A nanobody against a polymerase nucleotidyl transferase domain

The surface this nanobody covers combines an exposed beta strand, whose backbone offers hydrogen bonds, with a neighboring helix bearing both hydrophobic and polar side chains. It belongs to a polymerase nucleotidyl transferase domain-containing protein from Sphingomonadales. All structures and binding effects described here are computed, and none is measured.

Target sequence: MTRILEVFGFGSFFRGAKDAKDIDILLIHQSSDPASCRFAIECKAHFQHHLPNVDVVMLSKTEEAQKQFIAKSGALGLGTIASKDSRMQVSNMARLIIRRNEITTEVPSC

Starting nanobody: EVQLLESGGGLVQPGGSLRLSCAASGRTSSIYAMGWFRQAPGKGREFVATISKDDGSTYYGDSVKGRFTISRDNSKNTAYLQMNSLRAEDTAVYYCAANQVNIYFYSDSLYYLYWGQGTQVTVSS

Modelled complex:
Amino acid sequence: MTRILEVFGFGSFFRGAKDAKDIDILLIHQSSDPASCRFAIECKAHFQHHLPNVDVVMLSKTEEAQKQFIAKSGALGLGTIASKDSRMQVSNMARLIIRRNEITTEVPSC
Amino acid sequence: EVQLLESGGGLVQPGGSLRLSCAASGRTSSIYAMGWFRQAPGKGREFVATISKDDGSTYYGDSVKGRFTISRDNSKNTAYLQMNSLRAEDTAVYYCAANQVNIYFYSDSLYYLYWGQGTQVTVSS
Repeated sequence: MTRILEVFGFGSFFRGAKDAKDIDILLIHQSSDPASCRFAIECKAHFQHHLPNVDVVMLSKTEEAQKQFIAKSGALGLGTIASKDSRMQVSNMARLIIRRNEITTEVPSC
Repeated sequence: EVQLLESGGGLVQPGGSLRLSCAASGRTSSIYAMGWFRQAPGKGREFVATISKDDGSTYYGDSVKGRFTISRDNSKNTAYLQMNSLRAEDTAVYYCAANQVNIYFYSDSLYYLYWGQGTQVTVSS
């Protein structure tokens, strides 16, 4: 059974702050059943392995509908992670997150 | 790891056609999207087209809609770009690009991890 995790970035890092210390990630899992929660927890651990100073918020789709975290935080949708090959997909997404910031910080302009 | 190899570039007259190929090798079963970007002299990379593995959805840059068609042969792990009605402004180095994760911003080159070496397309009289 393939599960999907929606991934968002929020906070100053994704708003382009040059000196942002934390990378803020939101994971939206499909439901609150144990398998869906375990999948989200596994992906959180993979993000923590690949991204230094990462803060990860996890919400179910239902919890997000109640809290409106995406709208209130201005979170930027990044993509999805499928439960098949989740370790590789998180690694790839983490590299894209770092690469985006490196290109921004390497441009000579103040 | 994925390696991409472009072929099919060349010199063509305005109004002519070319078909570019991009063969993927390595861990190809995990590719989520394959696409094409191009870079003309003195310009940044411009999104041309992408095709999704999952449902075969295609997306095109505004400057090539109706003239270019992207397709894919999953048995050969190869993407194709059929370029019709070529114009001088299509002259560029065309790069194949791929990713192994579903990324929302298909038109942004920053969201592709794997790139080919590029193939030159020149459209001139």

Numbering runs sequentially along each chain, without an antibody scheme. The starting binder relies mostly on its CDR3 loop, which meets the target's strand from Leu76 to Thr80 and its helix from Met88 to Ile103. Mutations are always in the binder, and each variant is made from, and compared with, the best design so far.

Ile103Val/Tyr104Pro changes an isoleucine resting on target Met93 and Leu96, and a tyrosine that lies along target Gly77 to Thr80 and pairs backbones with Leu78. The variant is expected to be a much weaker binder. It has no reliable pose, but proline lacks a backbone NH and could disrupt strand pairing, while valine offers less hydrophobic surface.

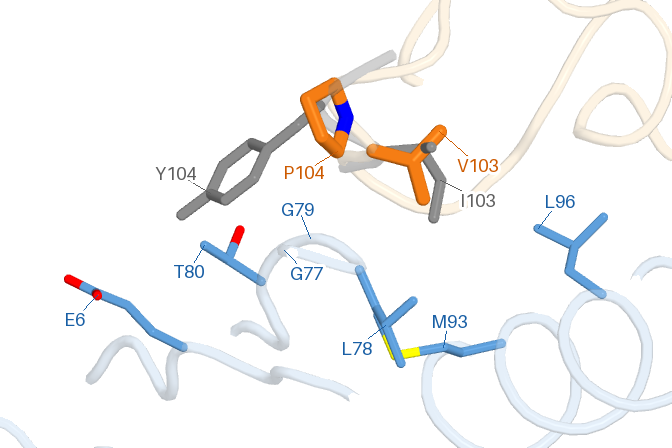
Ile103Val/Tyr104Pro near target Gly77 to Thr80, Met93 and Leu96, with old side chains gray, new ones orange and target residues blue. In every panel, a dashed line is a polar contact in that particular model; the text follows the consensus of the predictions, so the two can differ.

In Val101Leu/Tyr112Phe, the original valine sits against target Gln89, Asn92 and Met93, and the tyrosine makes a backbone hydrogen bond to target Arg99. The calculation strongly disfavors the pair and cannot place the binder with confidence. Leucine may be too long for the valine's niche.

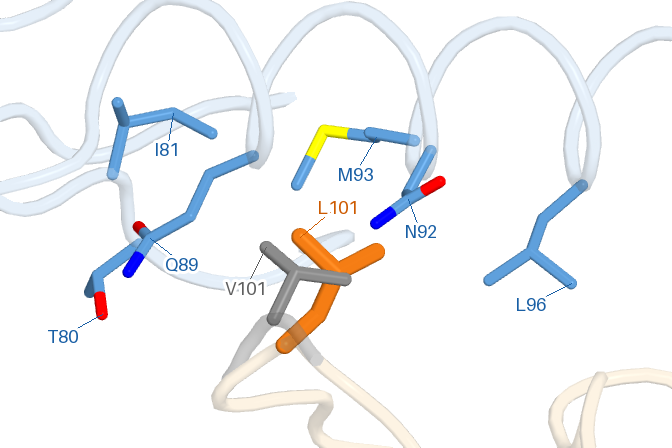
Val101Leu near target Gln89, Asn92 and Met93.

Arg27Leu/Phe105Ile replaces residues touching target Met88 and Leu76, respectively. Predicted affinity is about unchanged, and the starting design stays. Neither new residue holds a steady contact, and binder Gln100 loses its hydrogen bond to target Asn92. Binder Ser30 now meets target Met88, perhaps compensating.

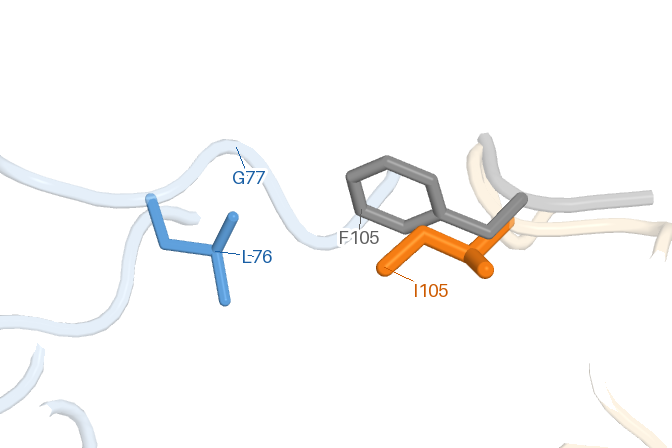
Phe105Ile beside target Leu76 and Gly77.

Tyr104Leu/Phe105Gly removes both rings covering the target's strand from Leu76 to Thr80. The modelled interaction gets much weaker. No clear pose emerges, possibly because the loop loses packing surface while glycine makes it floppier.

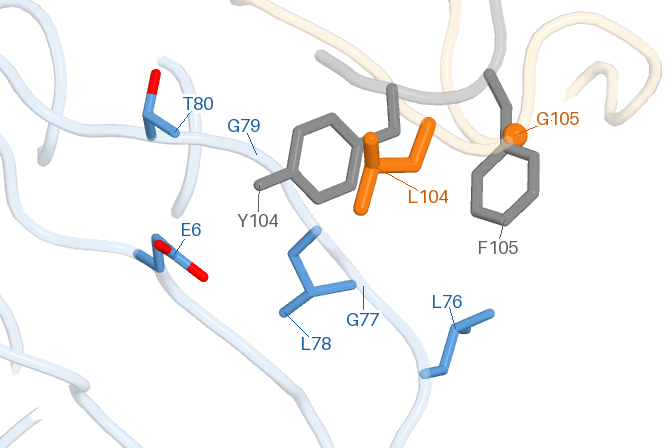
Tyr104Leu/Phe105Gly along target Leu76 to Thr80.

Arg27Tyr/Val101Thr alters the arginine on target Met88 and the valine beside target Met93. This is expected to reduce affinity, and the new contacts are uncertain. Threonine has nearly valine's shape, so burying its hydroxyl could be part of the cost.

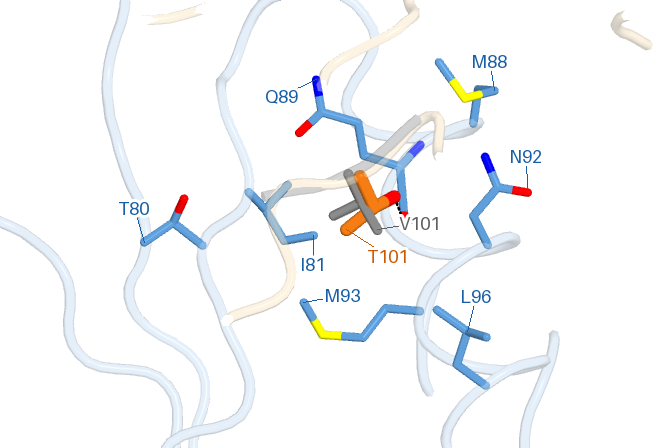
Val101Thr near target Gln89, Asn92 and Met93.

Phe105Leu/Leu113Phe changes the ring on target Leu76 and a leucine nestled among target Asn92, Arg95 and Leu96. It comes out behind in the prediction, without a dependable pose. A rigid ring may fit the helix less well than leucine does.

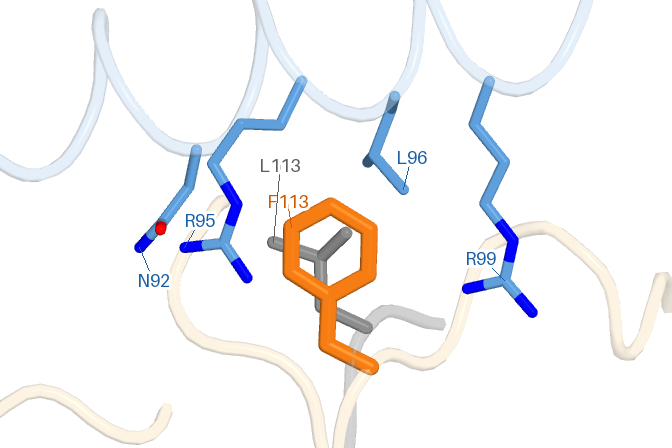
Leu113Phe against target Asn92, Arg95, Leu96 and Arg99.

Ile103Val/Tyr104Leu shortens the side chain on target Met93 and Leu96 and replaces the tyrosine on the strand. A large loss of affinity is predicted. The binding geometry is unresolved, but both mutations shrink side chains and may leave the interface underfilled.

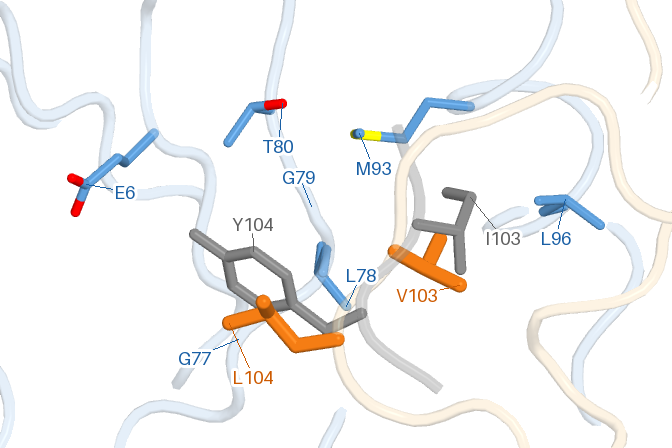
Ile103Val/Tyr104Leu near target Gly77 to Thr80, Met93 and Leu96.

Arg27Asn/Ile103Phe exchanges the arginine touching target Met88 and the isoleucine touching target Met93 and Leu96. The variant is expected to be a stronger binder and becomes the best design so far. Binder Asn27 has no steady contact, whereas Phe103 keeps both partners and adds target Leu78. The larger ring plausibly fills space between helix and strand, although neither mutation is tested alone.

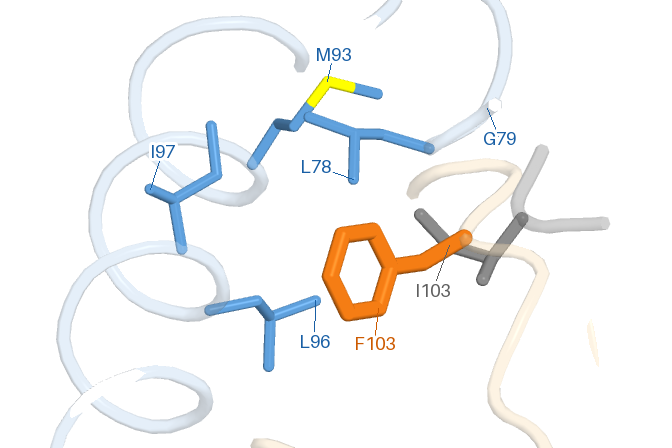
Ile103Phe among target Leu78, Met93 and Leu96.

Gln100Phe/Leu110Glu changes residues resting on target Met88 and target Ile103, respectively. The modelled interaction gets weaker. Binder Phe100 meets target Asn92 through packing and a backbone hydrogen bond, and Glu110 keeps the leucine's contact while forming a salt bridge with target Arg100. These gains do not explain the result. Binder Leu113 loses touch with target Arg95, and stripping water from glutamate may also be costly.

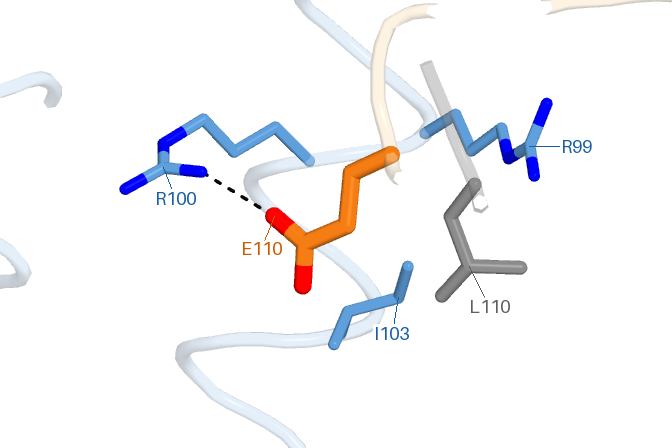
Leu110Glu near target Arg99, Arg100 and Ile103.

Phe105Val/Leu110Trp replaces a ring now touching target Leu76 and Leu78, along with the leucine on target Ile103. The pair falls far behind in the prediction and yields no trustworthy pose. Valine may cover too little of the strand, or tryptophan may crowd the helix.

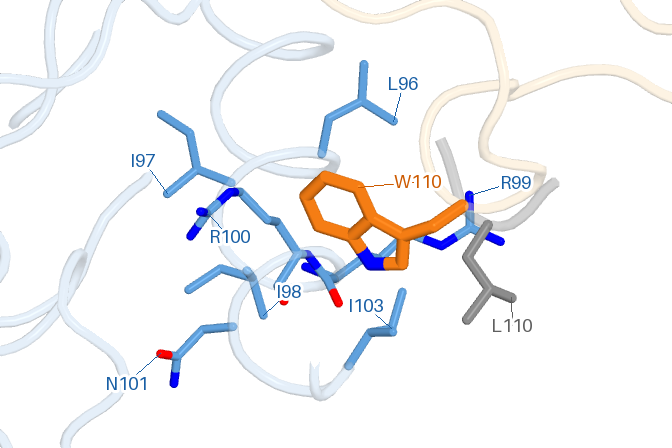
Leu110Trp, laid onto the earlier design's pose, near target Arg99, Arg100 and Ile103.

In Asp108Ile/Tyr111Pro, the aspartate has no steady partner, while the tyrosine leans on target Arg100 and Ile103. The mutations are expected to reduce affinity sharply. The binder's placement is uncertain, but proline both removes a contacting ring and could bend the loop.

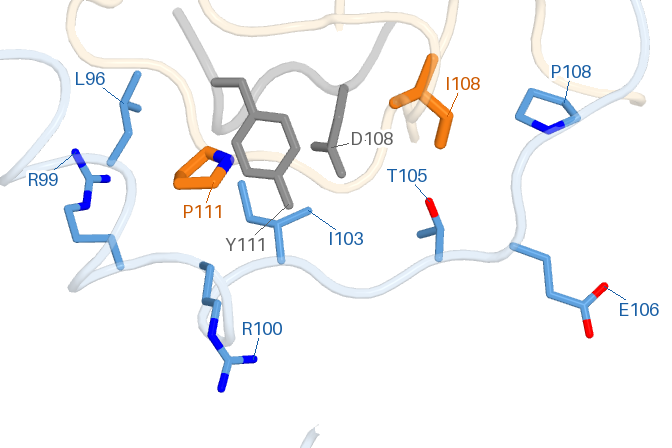
Asp108Ile/Tyr111Pro near target Arg99, Arg100 and Ile103.

Phe103Leu/Tyr114Val alters the ring among target Leu78, Met93 and Leu96, and a tyrosine that only grazes target Asn92. It is heavily disfavored by the calculation, with no settled pose. Losing the more engaged ring at 103 is a plausible cause, though unproven.

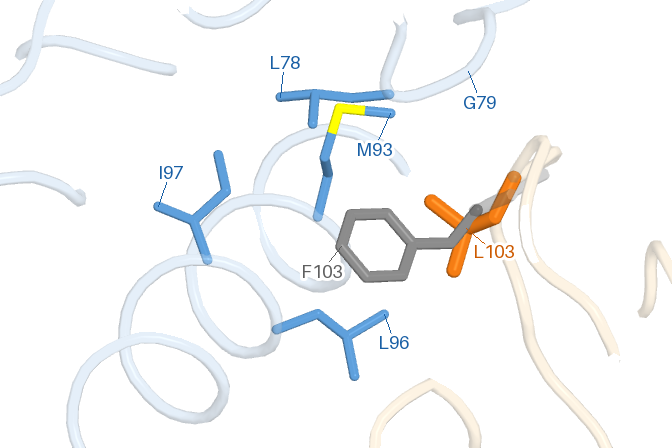
Phe103Leu among target Leu78, Met93 and Leu96.

Val101Phe/Leu110Asn changes the valine against target Gln89, Asn92 and Met93, and the leucine on target Ile103. A much weaker binder is expected. Contacts cannot be assigned, but phenylalanine may overfill the valine's site while asparagine gives up hydrophobic packing.

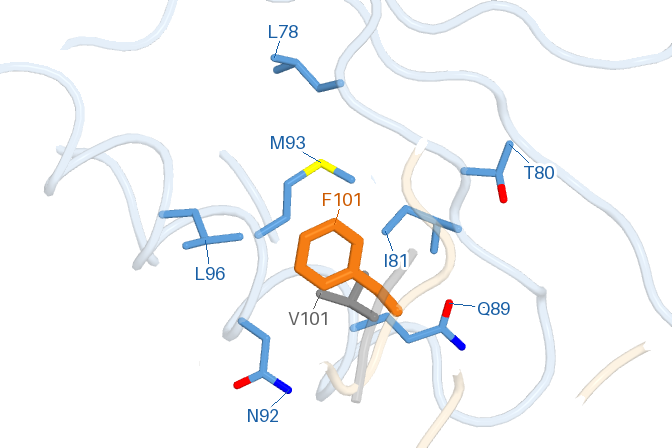
Val101Phe near target Gln89, Asn92 and Met93.

Tyr104Phe/Phe105Leu modifies the two residues that now cover target Leu76 to Gly79. The modelled interaction gets far weaker, and the pose becomes unreliable. Position 104 is still aromatic, which suggests that its hydroxyl, the ring at 105, or both matter.

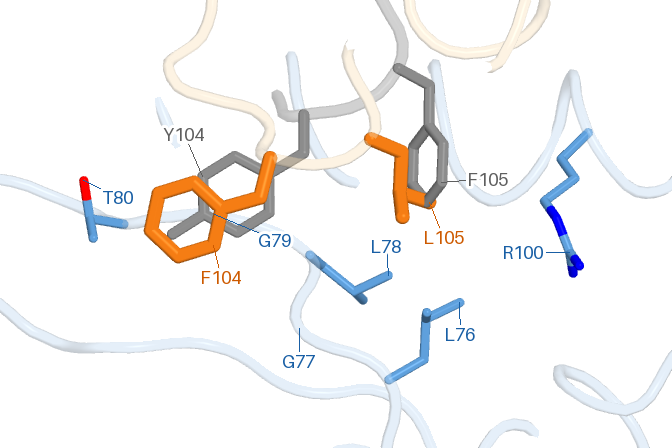
Tyr104Phe/Phe105Leu near target Leu76 to Thr80 and Arg100.

Val101Tyr/Leu110Glu returns to the valine beside target Met93 and the leucine on target Ile103. It comes out far behind in the prediction, with no convincing pose. Glu110 appeared earlier in a milder loss, so crowding by tyrosine may add to the damage.

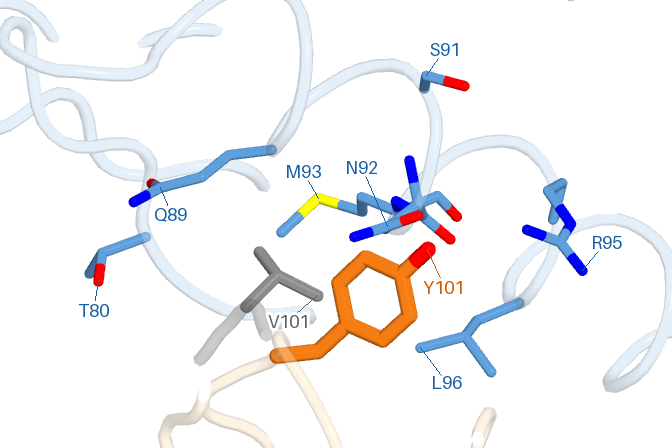
Val101Tyr, laid onto the earlier design's pose, near target Gln89, Asn92 and Met93.

Ser30Asn/Ala33Asn lies in CDR1, where the serine touches target Met88 and the alanine has no steady contact. The pair is expected to enhance affinity greatly and is carried forward. Binder Asn30 hydrogen-bonds to target Asp85 and rests against Met88 and Gln89, while binder Ser29 also bonds to Asp85. Binder Phe103 and Phe105 now reach target Arg100, with Phe103 leaving Leu78. A polar foothold for CDR1 may explain the gain, though Asn33, still without a steady contact, could help by shaping the loops.

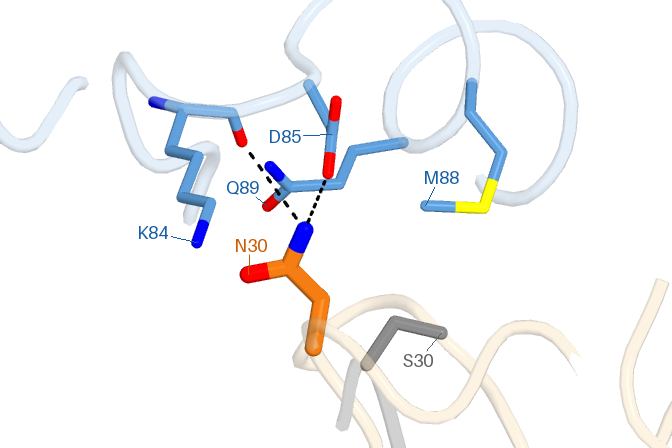
Ser30Asn near target Lys84, Asp85, Met88 and Gln89.

Asn30Ser/Tyr104Leu replaces the asparagine bonded to target Asp85 and the tyrosine along target Gly77 to Gly79. The calculation strongly disfavors it and leaves the pose undefined. Every variant containing Tyr104Leu has fared badly, so this does not isolate the value of Asn30.

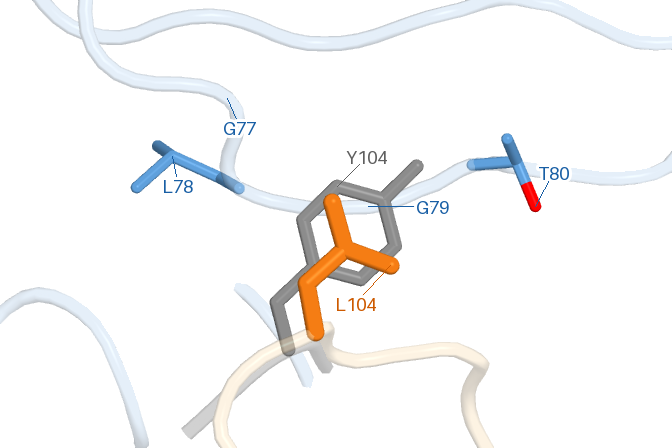
Tyr104Leu along target Gly77 to Thr80.

Tyr112Trp/Tyr114Asn changes one tyrosine with a backbone hydrogen bond to target Arg99 and another now hydrogen-bonded to target Asn92. The variant is favored by the calculation and becomes the best design so far. Trp112 keeps the backbone bond, and Asn114 has no steady partner. Binder Asn30 shifts its packing from target Gln89 to Asp85, and binder Tyr32 takes up Gln89. Binder Ser29 loses its bond to target Asp85, and Phe103 leaves target Met93. These mixed changes offer no clear explanation.

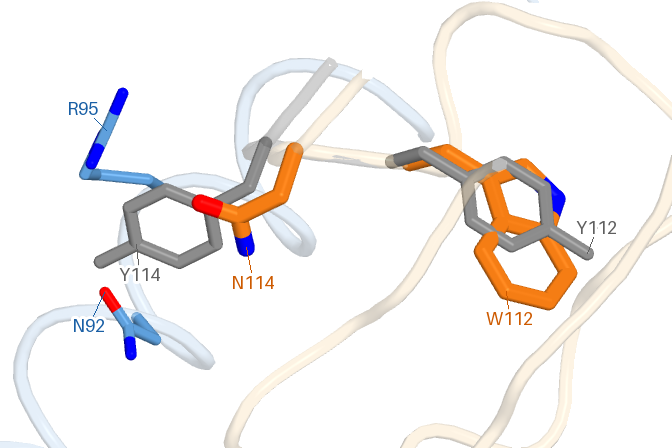
Tyr112Trp/Tyr114Asn with target Asn92 and Arg95.

Phe103Ile/Tyr104Gly removes the ring on target Leu96 and Arg100 and the ring along the strand. Predicted binding is much weaker, and no pose is dependable. Lost packing and a more flexible backbone probably undermine the strand pairing.

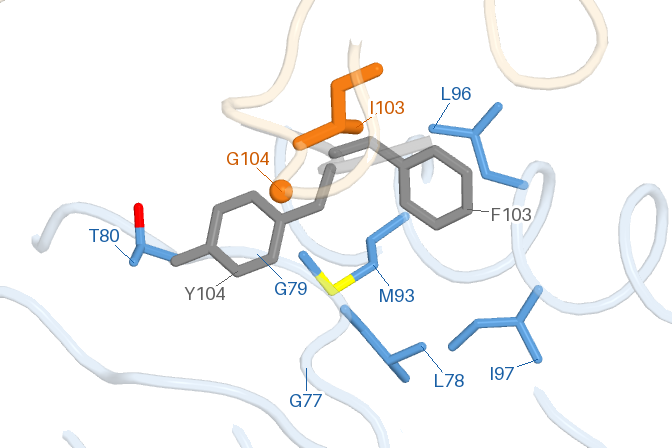
Phe103Ile/Tyr104Gly near target Gly77 to Thr80, Met93 and Leu96.

The best design overall carries Arg27Asn/Ser30Asn/Ala33Asn/Ile103Phe/Tyr112Trp/Tyr114Asn. It has a confidently modelled interface and is expected to be a much stronger binder than the starting nanobody.

Final sequence: EVQLLESGGGLVQPGGSLRLSCAASGNTSNIYNMGWFRQAPGKGREFVATISKDDGSTYYGDSVKGRFTISRDNSKNTAYLQMNSLRAEDTAVYYCAANQVNFYFYSDSLYWLNWGQGTQVTVSS

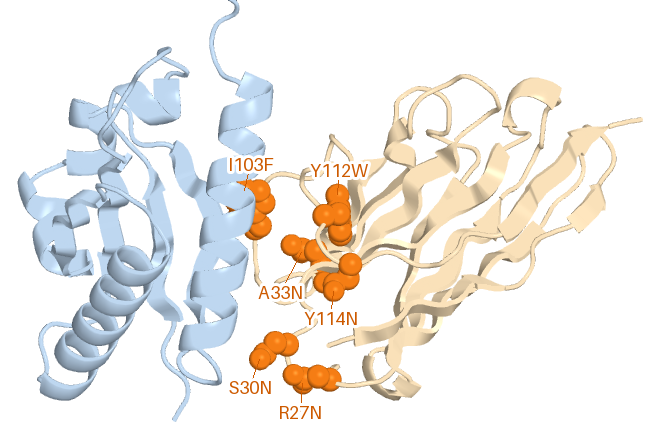
The final complex, with the target pale blue, the binder pale orange and side chains that differ from the start as orange spheres.

Against this target, the predictions favor a CDR3 that pairs with the strand while laying hydrophobic side chains on the helix. Binder Asn102 and Tyr104 make backbone hydrogen bonds with target Thr80 and Leu78, and Phe105 covers target Leu76, Leu78 and Arg100. Along the helix, the favored binder residues are a compact valine at 101, phenylalanine at 103, leucines at 110 and 113, and tyrosine at 111, with backbone hydrogen bonds from 110 and 112 to target Arg99. In CDR1, the favored design offers polar Asn30 to target Asp85 and aromatic Tyr32 to target Gln89. Direct contacts from binder positions 27 and 114 appear dispensable.

The predictions disfavor variants that replace Tyr104, enlarge Val101 or make it polar, shrink the side chain at 103, exchange either leucine, or put proline or glycine at the CDR3 positions tried. Because all mutations come in pairs, each single-position preference remains an inference.